The binder covers a mostly helical stretch of its target, a HEXXH motif domain-containing protein from Actinomycetes. This surface combines a patch of aromatic and aliphatic side chains with a cluster of charged ones, bordered by loops and a strand. The binder is a 64-residue minibinder that faces it with a beta sheet and the loops between its strands. The structures here are models, so every effect on binding is a prediction and none is a measurement.

Target sequence: MFSEGVTVESPSLVEQELLGRAVQVLERTGTLRCFSDSVGVVAVLGTAEPGAPTATWATGGLPYVVHLHLLPRPELIARDLIHEATHTHLNDWLASRDIRLDPVTPVYWSPWKDSKRPLFGFTHSIMAFSVVTAFLATVMADSGTDQSWLRVFHDAERDRLRSCAESVTSALSMLPDELSSNLSDVYTLATA

Starting binder sequence: MSKIVQDGDFILILAEDEEAVRKFIRDNGYKLLEMRYRPDLNQTFASIEDPEGNKLYVIALLKR

Computed backbone of the complex, before any changes:
């Protein structure tokens, strides 16, 4: 029922301040409305036991809830929020159109797992990482590029996206036209 | 071709795998306080303490 090694706690004043700063990053980059349309609650996760797997996840229902461990930089917290919001938005879009993508047959090589993934999981990954990479580019432009770690982070993510271009092209050919066009646009923006 | 970038108390590492992150921590005499792996992102987060007692934070982007 509950994940082993994971606790949910009321956020401390320090955690509340970090989350507030992450929301400000979303506001400055023009992404706050997209996030707030997809997510109603943020649940801050407590410390996991050493070595236990941890993850950010969202639970369906009303409101949509994102669970995350707060990272020590507001830009990375904002990235995590947008990453999860993108998954939620894509799921809502597919459900509203009664579209099912193959969740089983592993066809598309993914650099994040160095393994093949099915169309459903691969599409979710490419959409989320493309949106996040484009978001990081916007953050870099807004900050005046004084944060060298952010540039290294962004470039590493962009390079991973570029490395699976063949898989992306293949997946686009199997997607409904509207989704294929939207994914192609954001992927192109993220890999520019 | 590993890359390490530090910004104050934050360290970003481009690492081959989690063992490379653990080796980095050992080789610098850091004390590991907490480590979490994010499978959906293939990332490792760690909080560590340097020999002087300062708390530092590591994000590692894993190739594996």
């Amino acid at each position: 029922m509950f994940s082993e090694g994971v606790t949910v706690e009321s956020p401390s004043l320090v955690e509340q301040e970090l989350l507030g700063r992450a929301v400000q990053v979303l506001e400055r980059t023009g992404t706050l409305r997209c996030f707030s349309d997809s997510v109603g609650v943020v649940a801050v996760l407590g410390t996991a036991e050493p070595g236990a797997p941890t993850a950010t996840w969202a639970t369906g229902g009303l409101p949509y809830v994102v669970h995350l461990h707060l990272l020590p930089r507001p830009e990375l917290i904002a990235r995590d929020l947008i990453h999860e919001a993108t998954h939620t938005h894509l799921n809502d879009w597919l459900a509203s159109r009664d579209i099912r993508l193959d969740p089983v047959t592993p066809v598309y090589w993914s650099p994040w797992k160095d393994s093949k993934r099915p169309l459903f999981g691969f599409t979710h990954s490419i959409m989320a990482f493309s949106v996040v990479t484009a978001f990081l580019a916007t953050v870099m432009a807004d900050s005046g590029t004084d944060q060298s770690w952010l540039r290294v982070f962004h470039d590493a993510e962009r390079d991973r996206l570029r490395s699976c271009a063949e898989s992306v092209t293949s997946a686009l050919s199997m997607l409904p036209d509207e989704l294929s066009s939207n994914l192609s646009d954001v992927y192109t923006l993220a890999t520019a | 071709m590993s890359k390490i970038v530090q910004d104050g108390d934050f360290i970003l590492i481009l690492a081959e795998d989690e063992e490379a992150v653990r080796k980095f921590i050992r080789d610098n005499g850091y004390k590991l306080l907490e480590m979490r792996y994010r499978p959906d992102l293939n990332q490792t987060f760690a909080s560590i303490e340097d020999p002087e007692g300062n708390k530092l934070y590591v994000i590692a982007l894993l190739k594996r």

Each round makes one swap in the best design so far and is judged against that design.

Round 1 changes Leu14 to Ile on the binder's second strand, where the leucine touches the target's Val152. The variant ranks worse, and the leucine stays. The model cannot settle on a bound position for it. Isoleucine is just as hydrophobic but branches closer to the backbone, so the difficulty may be one of shape.

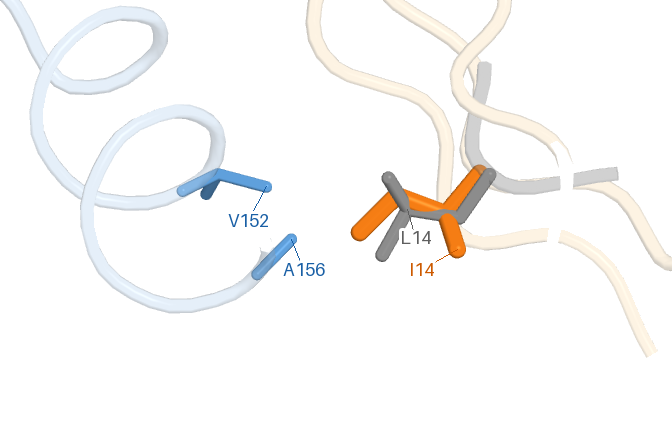
Leu14 to Ile near the target's Val152 and Ala156, with the old side chain in gray, the new one in orange and target residues in blue. Only one of the repeated predictions is pictured each time, with dashes for its possible hydrogen bonds; the text follows the consensus of the predictions, so the two can differ.

Round 2 swaps Leu61 to Met on the fifth strand. The leucine rests against the target's Phe153. This design is a better predicted binder and becomes the best so far. Methionine keeps Phe153 and also reaches Ala156 and Glu157, while elsewhere the binder's Arg36 gains a hydrogen bond to the target's His69. A longer, flexible side chain probably covers more of this helix face.

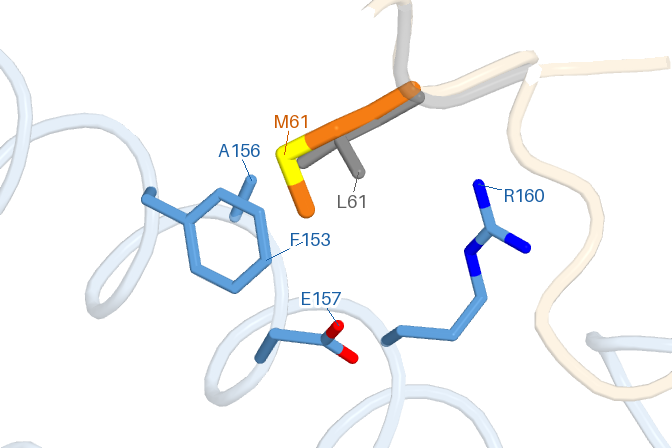
Leu61 to Met, with the target's Phe153, Ala156, Glu157 and Arg160.

In round 3 the swap is Phe10 to Arg, at a second-strand position that contacts the target's Pro72, Arg73 and Trp149. The modelled interface deteriorates sharply, and the swap is dropped. No reliable placement of the binder emerges. The likely cost is twofold: a ring leaves a largely nonpolar niche, and a positive charge arrives beside Arg73.

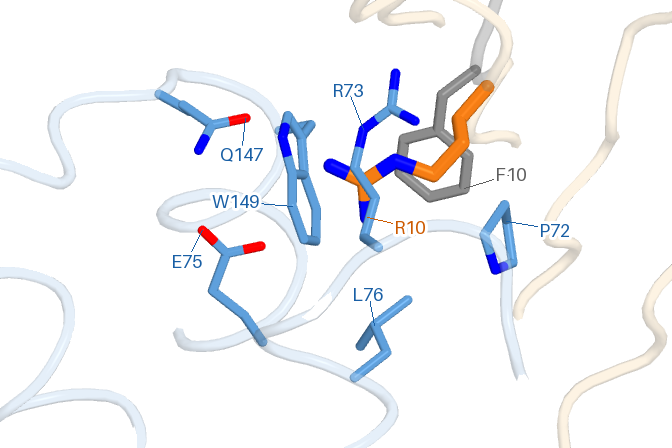
Phe10 to Arg, laid onto the earlier design's pose, with the target's Pro72, Arg73, Glu75, Leu76, Gln147 and Trp149.

Round 4 tries Leu62 to Met on the fifth strand, where the binder's backbone forms a hydrogen bond with the target's Arg160. The change is predicted to weaken binding and is not kept. That backbone bond survives, but the binder's Arg36 loses its bond to the target's His69. The contacts do not show how the new side chain would cause this.

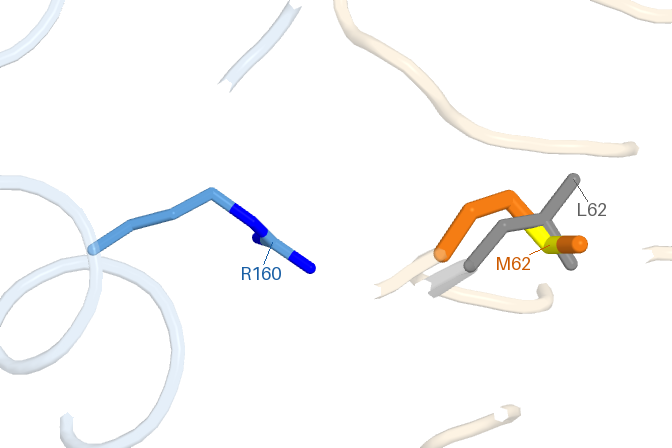
Leu62 to Met beside the target's Arg160.

Round 5 takes Leu12 to Ile. This second-strand leucine nestles among the target's Trp149, Val152 and Phe153. The result is a much poorer predicted binder, so Leu12 remains. Isoleucine touches the same residues. Elsewhere the binder's Asp40 and Ile59 pick up contacts with the target's His83 and Phe153, respectively, and the bond from Arg36 to His69 disappears. These changes hardly explain so large a drop, though the patch may be sensitive to where a side chain branches.

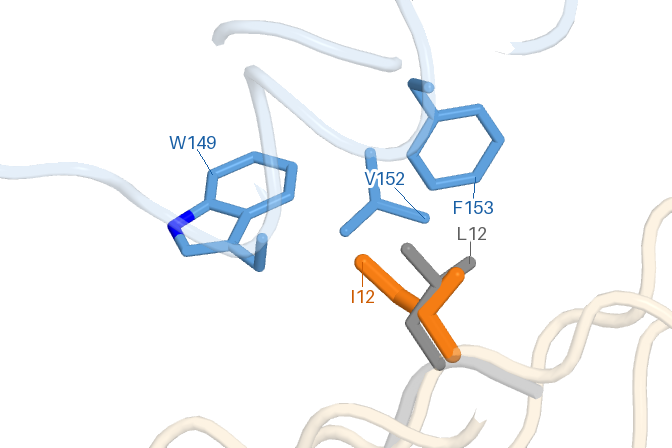
Leu12 to Ile, with the target's Trp149, Val152 and Phe153.

On the third strand, round 6 changes Glu34 to Pro. The glutamate is hydrogen-bonded to the backbone of the target's Ala48. The variant ranks far worse and is set aside. Its binding geometry is uncertain. Proline cannot make the side-chain bond, and it also lacks the backbone NH used in strand pairing, so it may distort the binder's own sheet.

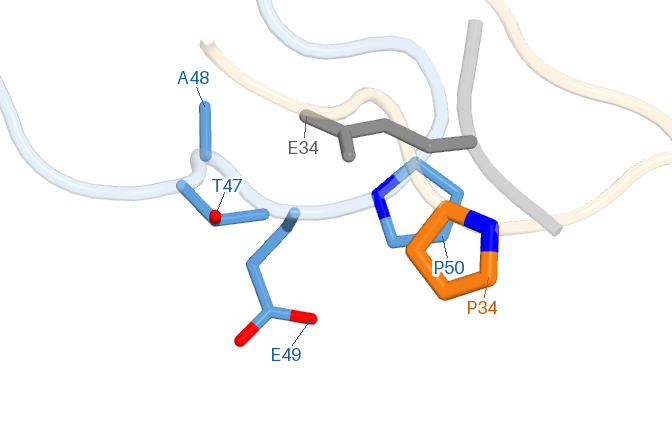
Glu34 to Pro, overlaid on the earlier design's pose, with the target's Thr47, Ala48, Glu49 and Pro50.

Round 7 swaps Tyr57 to Glu on the fifth strand, where the tyrosine lies against the target's Pro72. Predicted binding weakens greatly, and the tyrosine is retained. The model finds no convincing way to dock this variant. Aromatic rings pair well with proline, and a smaller, charged glutamate is probably a poor substitute for that flat surface.

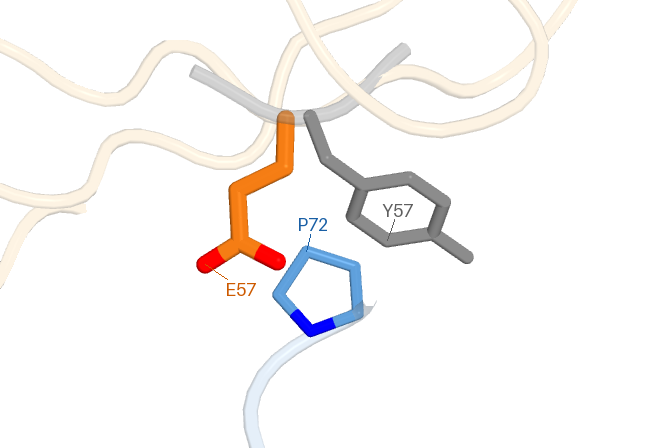
Tyr57 to Glu, superimposed on the earlier design's pose, beside the target's Pro72.

Round 8 changes Leu14 to Arg. In the best design so far, this leucine touches both Val152 and Ala156 of the target. The design ranks far worse and is discarded. With no dependable model of the complex, the reason can only be inferred: a long, charged side chain seems ill suited to these small nonpolar neighbors.

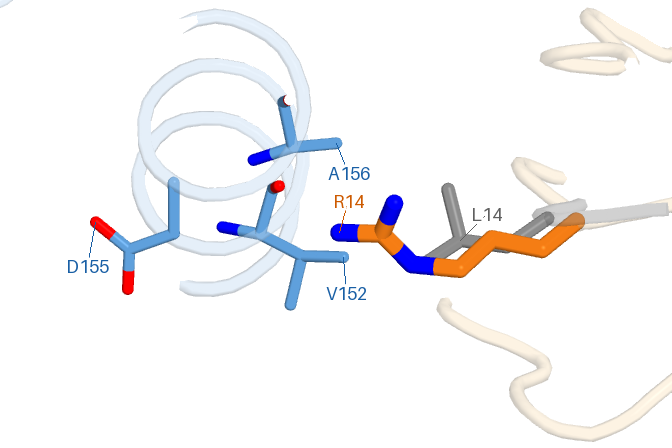
Leu14 to Arg, laid onto the earlier design's pose, with the target's Val152, Asp155 and Ala156.

Round 9 tries Leu14 to Met, starting from the same contacts with the target's Val152 and Ala156. The modelled interface deteriorates badly, so leucine stays. Methionine still meets both residues, leaving the loss unexplained by contacts alone. Taken with isoleucine and arginine, it suggests that the position depends on leucine's particular shape as well as its hydrophobicity.

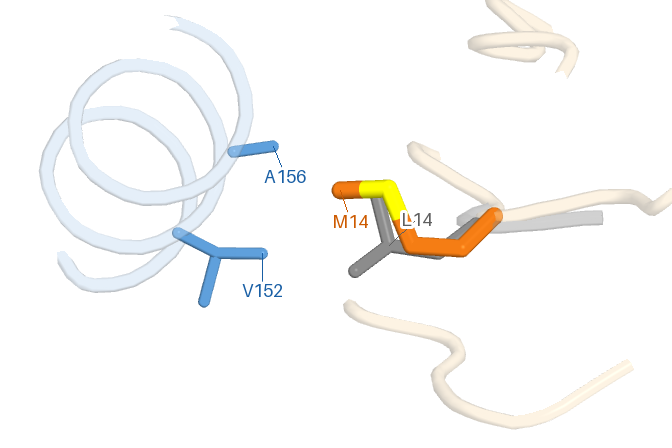
Leu14 to Met next to the target's Val152 and Ala156.

In round 10, the binder's fourth strand receives the swap Phe45 to Asn. The phenylalanine leans on the target's Leu71. This is a far poorer predicted binder, and it is not carried forward. Where it would sit on the target is unclear. A small polar amide probably cannot cover Leu71 as a ring does.

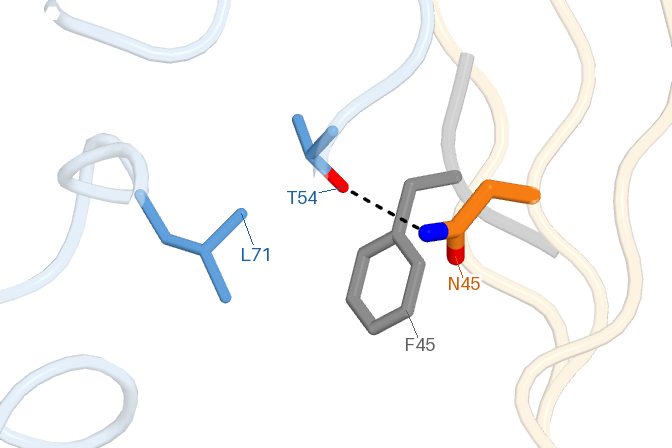
Phe45 to Asn, with the target's Thr54 and Leu71.

Round 11 changes Arg38 to Thr on the third strand. The arginine forms a salt bridge with the target's Asp80, although it also lies near the like-charged Arg79. The swap is predicted to weaken binding severely and is rejected. The model gives no trustworthy bound arrangement. Threonine is short and neutral, and losing the salt bridge plausibly outweighs any relief from repulsion.

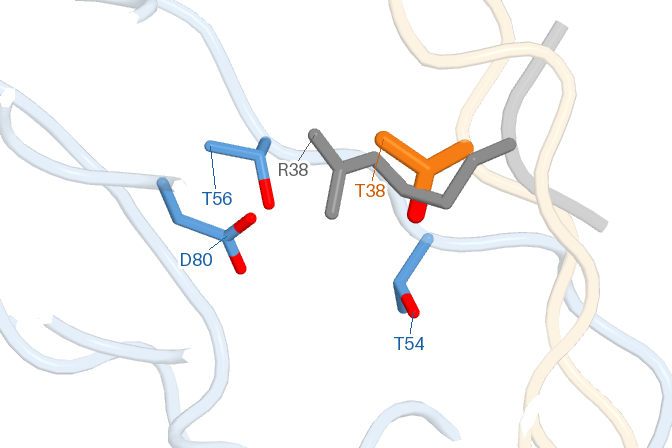
Arg38 to Thr, overlaid on the earlier design's pose, with the target's Thr54, Thr56 and Asp80.

Round 12 swaps Tyr57 to Phe, removing the hydroxyl from the ring that rests on the target's Pro72. The variant ranks worse, so Tyr57 stays. Phenylalanine touches Leu71 as well as Pro72, but the binder shifts on the target and its Phe10 loses contact with Pro72. A ring alone appears less damaging than glutamate. The hydroxyl may help set the binder's position, though no hydrogen bond to the target accounts for this.

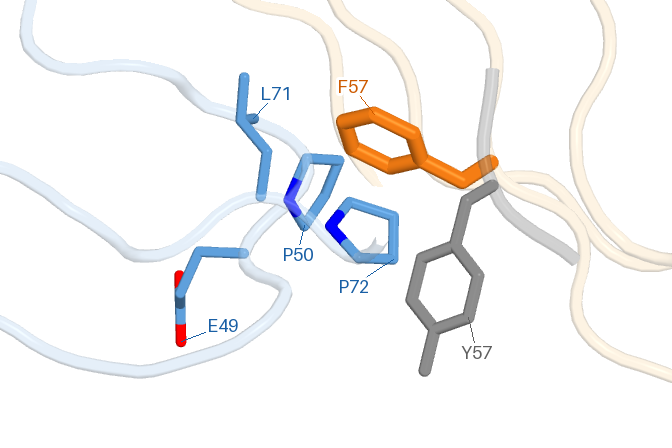
Tyr57 to Phe, with the target's Glu49, Pro50, Leu71 and Pro72.

Round 13 makes the swap Gln43 to Glu on the fourth strand. At this point the glutamine touches the target's Phe153 and hydrogen-bonds to Glu157. The modelled interface improves, and this becomes the best design so far. Glutamate gives up those contacts for a salt bridge with the target's Arg79. With almost no change in size, it supplies a countercharge to that arginine, which is the likely source of the gain.

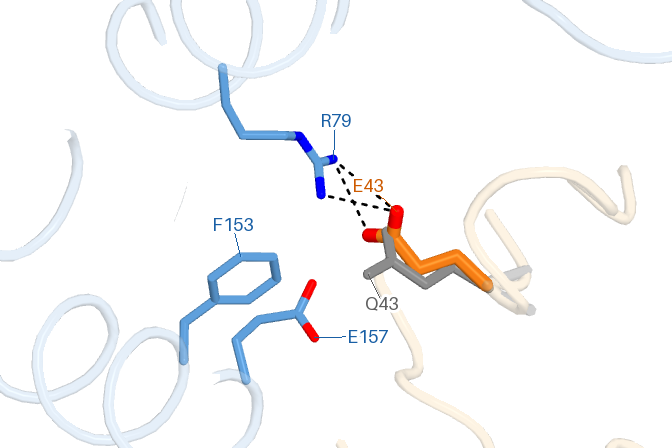
Gln43 to Glu among the target's Arg79, Phe153 and Glu157.

Round 14 changes Leu41 to Tyr in the loop between the binder's third and fourth strands, where leucine contacts the target's His83 and Phe129. The swap is predicted to strengthen binding and is carried forward. Tyrosine keeps both contacts, extends to Thr56, Arg79 and Asp80, and forms hydrogen bonds with Thr56, Asp80 and His83. Its backbone also bonds to Arg160. A ring tipped with a hydroxyl seems well matched to this partly nonpolar, partly polar recess.

Elsewhere, the binder's Phe45 gains contact with the target's Pro72. Binder Asn42 loses a hydrogen bond to the backbone of the target's Trp112, and binder Glu43 now lies near the like-charged Glu157, but these apparent costs do not cancel the predicted gain.

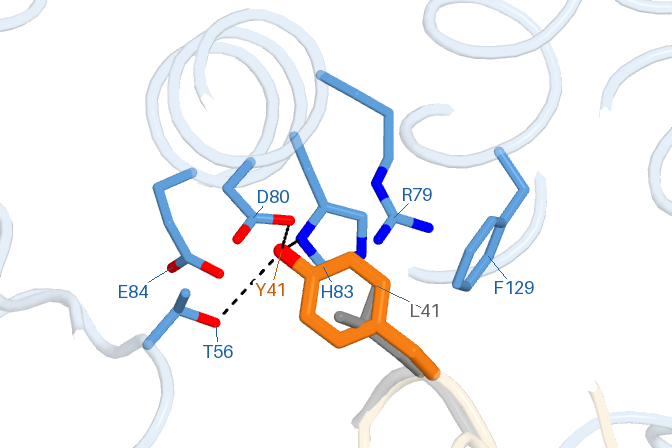
Leu41 to Tyr, with the target's Thr56, Arg79, Asp80, His83, Glu84 and Phe129.

Round 15 tries Arg36 to Lys on the third strand, where the arginine lies against the target's His69 and hydrogen-bonds to it. The ranking is essentially unchanged, and the arginine is kept. Lysine leaves His69 and touches the target's Thr54 instead. The His69 bond therefore looks dispensable, and its loss is unlikely to be the whole explanation for rounds 4 and 5.

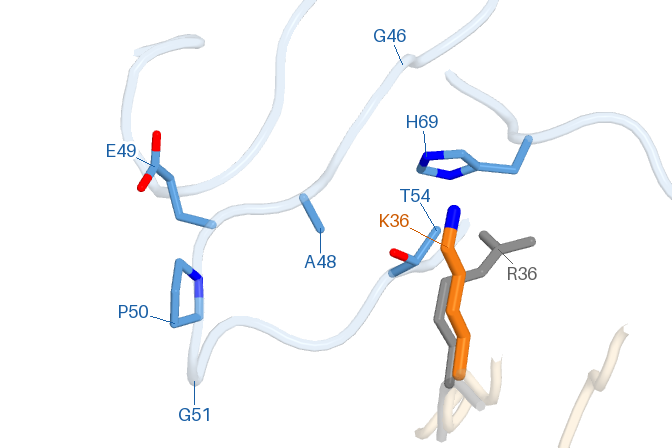
Arg36 to Lys, with nearby target residues including Thr54 and His69.

Round 16 swaps Asn42 to Tyr at the start of the fourth strand, where asparagine touches the target's Trp112. The design is a much poorer predicted binder and is dropped. Yet tyrosine contacts Trp112, Lys113 and Phe129, hydrogen-bonds to Arg117, and bonds to Arg160 through its backbone. The binder's Asp40 and Tyr41 also gain hydrogen bonds.

Against this, the target's Lys113 loses both its salt bridge with binder Asp40 and its bond to the backbone of binder Pro39, and binder Phe10 comes away from the target's Pro72. The bulky ring may rearrange a loop that already fits well, so that added contacts come at the expense of better ones.

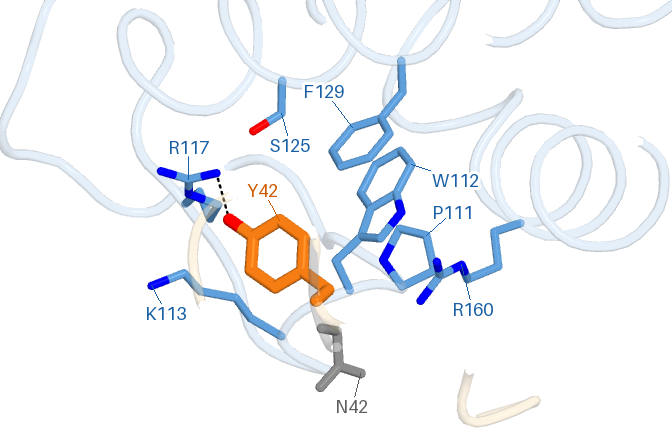
Asn42 to Tyr, with surrounding target residues including Trp112, Lys113, Arg117, Phe129 and Arg160.

Round 17 changes Phe45 to His, at a position now touching the target's Leu71 and Pro72. Predicted binding is about the same, and phenylalanine stays. Histidine holds on to Leu71 only. The binder's Tyr57 gains contact with Leu71, while its Phe10, Arg38 and Tyr41 lose their links to the target's Pro72, Leu71 and Thr56, respectively. Set beside the earlier asparagine, this suggests that a flat ring matters more here than strong hydrophobicity.

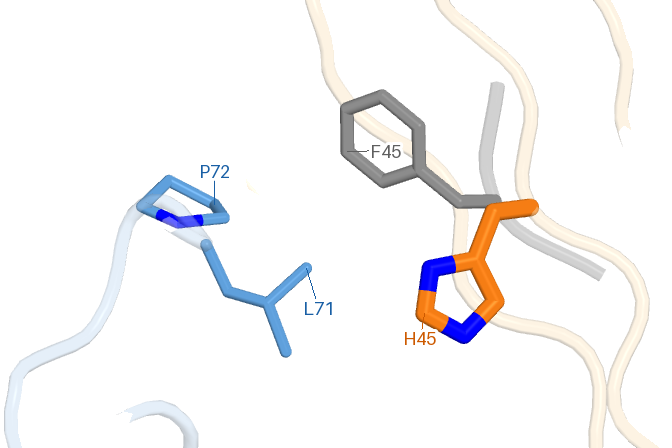
Phe45 to His beside the target's Leu71 and Pro72.

The best design overall is the one from round 14, carrying Leu61 to Met, Gln43 to Glu and Leu41 to Tyr. It ranks far better than the starting design, and its interface is modelled with confidence.

Final binder sequence: MSKIVQDGDFILILAEDEEAVRKFIRDNGYKLLEMRYRPDYNETFASIEDPEGNKLYVIAMLKR

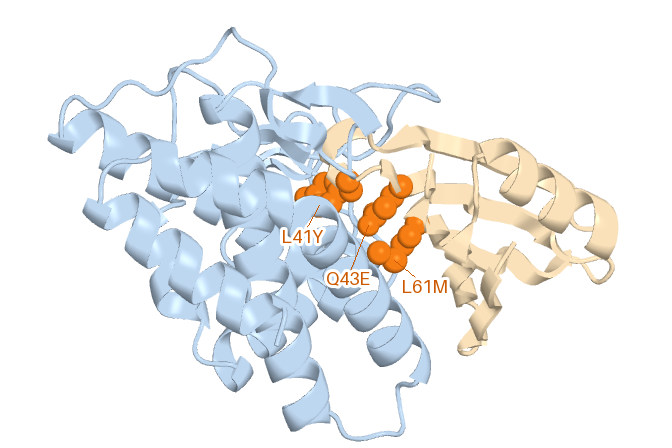
The final complex, with the target in pale blue, the binder in pale orange and the side chains that differ from the start as orange spheres.

Against the target's Trp149, Val152, Phe153 and Ala156, the predictions favor nonpolar side chains of specific shape: leucine at binder positions 12 and 14, and the longer methionine at 61. Around the target's Leu71, Pro72 and Arg73 they favor rings, with phenylalanine at 10, tyrosine at 57, and phenylalanine or histidine at 45. The charged cluster is best met, in these models, by Arg38 pairing with the target's Asp80, Glu43 pairing with its Arg79, and Tyr41 filling the recess by Thr56, His83 and Phe129. Binder position 36 accepts arginine or lysine.

The predictions argue against charged side chains at binder positions 10, 14 and 57, isoleucine at 12 or 14, and methionine at 14 or 62. They also disfavor proline in the strand at 34, a short neutral residue at 38, a small amide at 45, and a bulky ring at 42.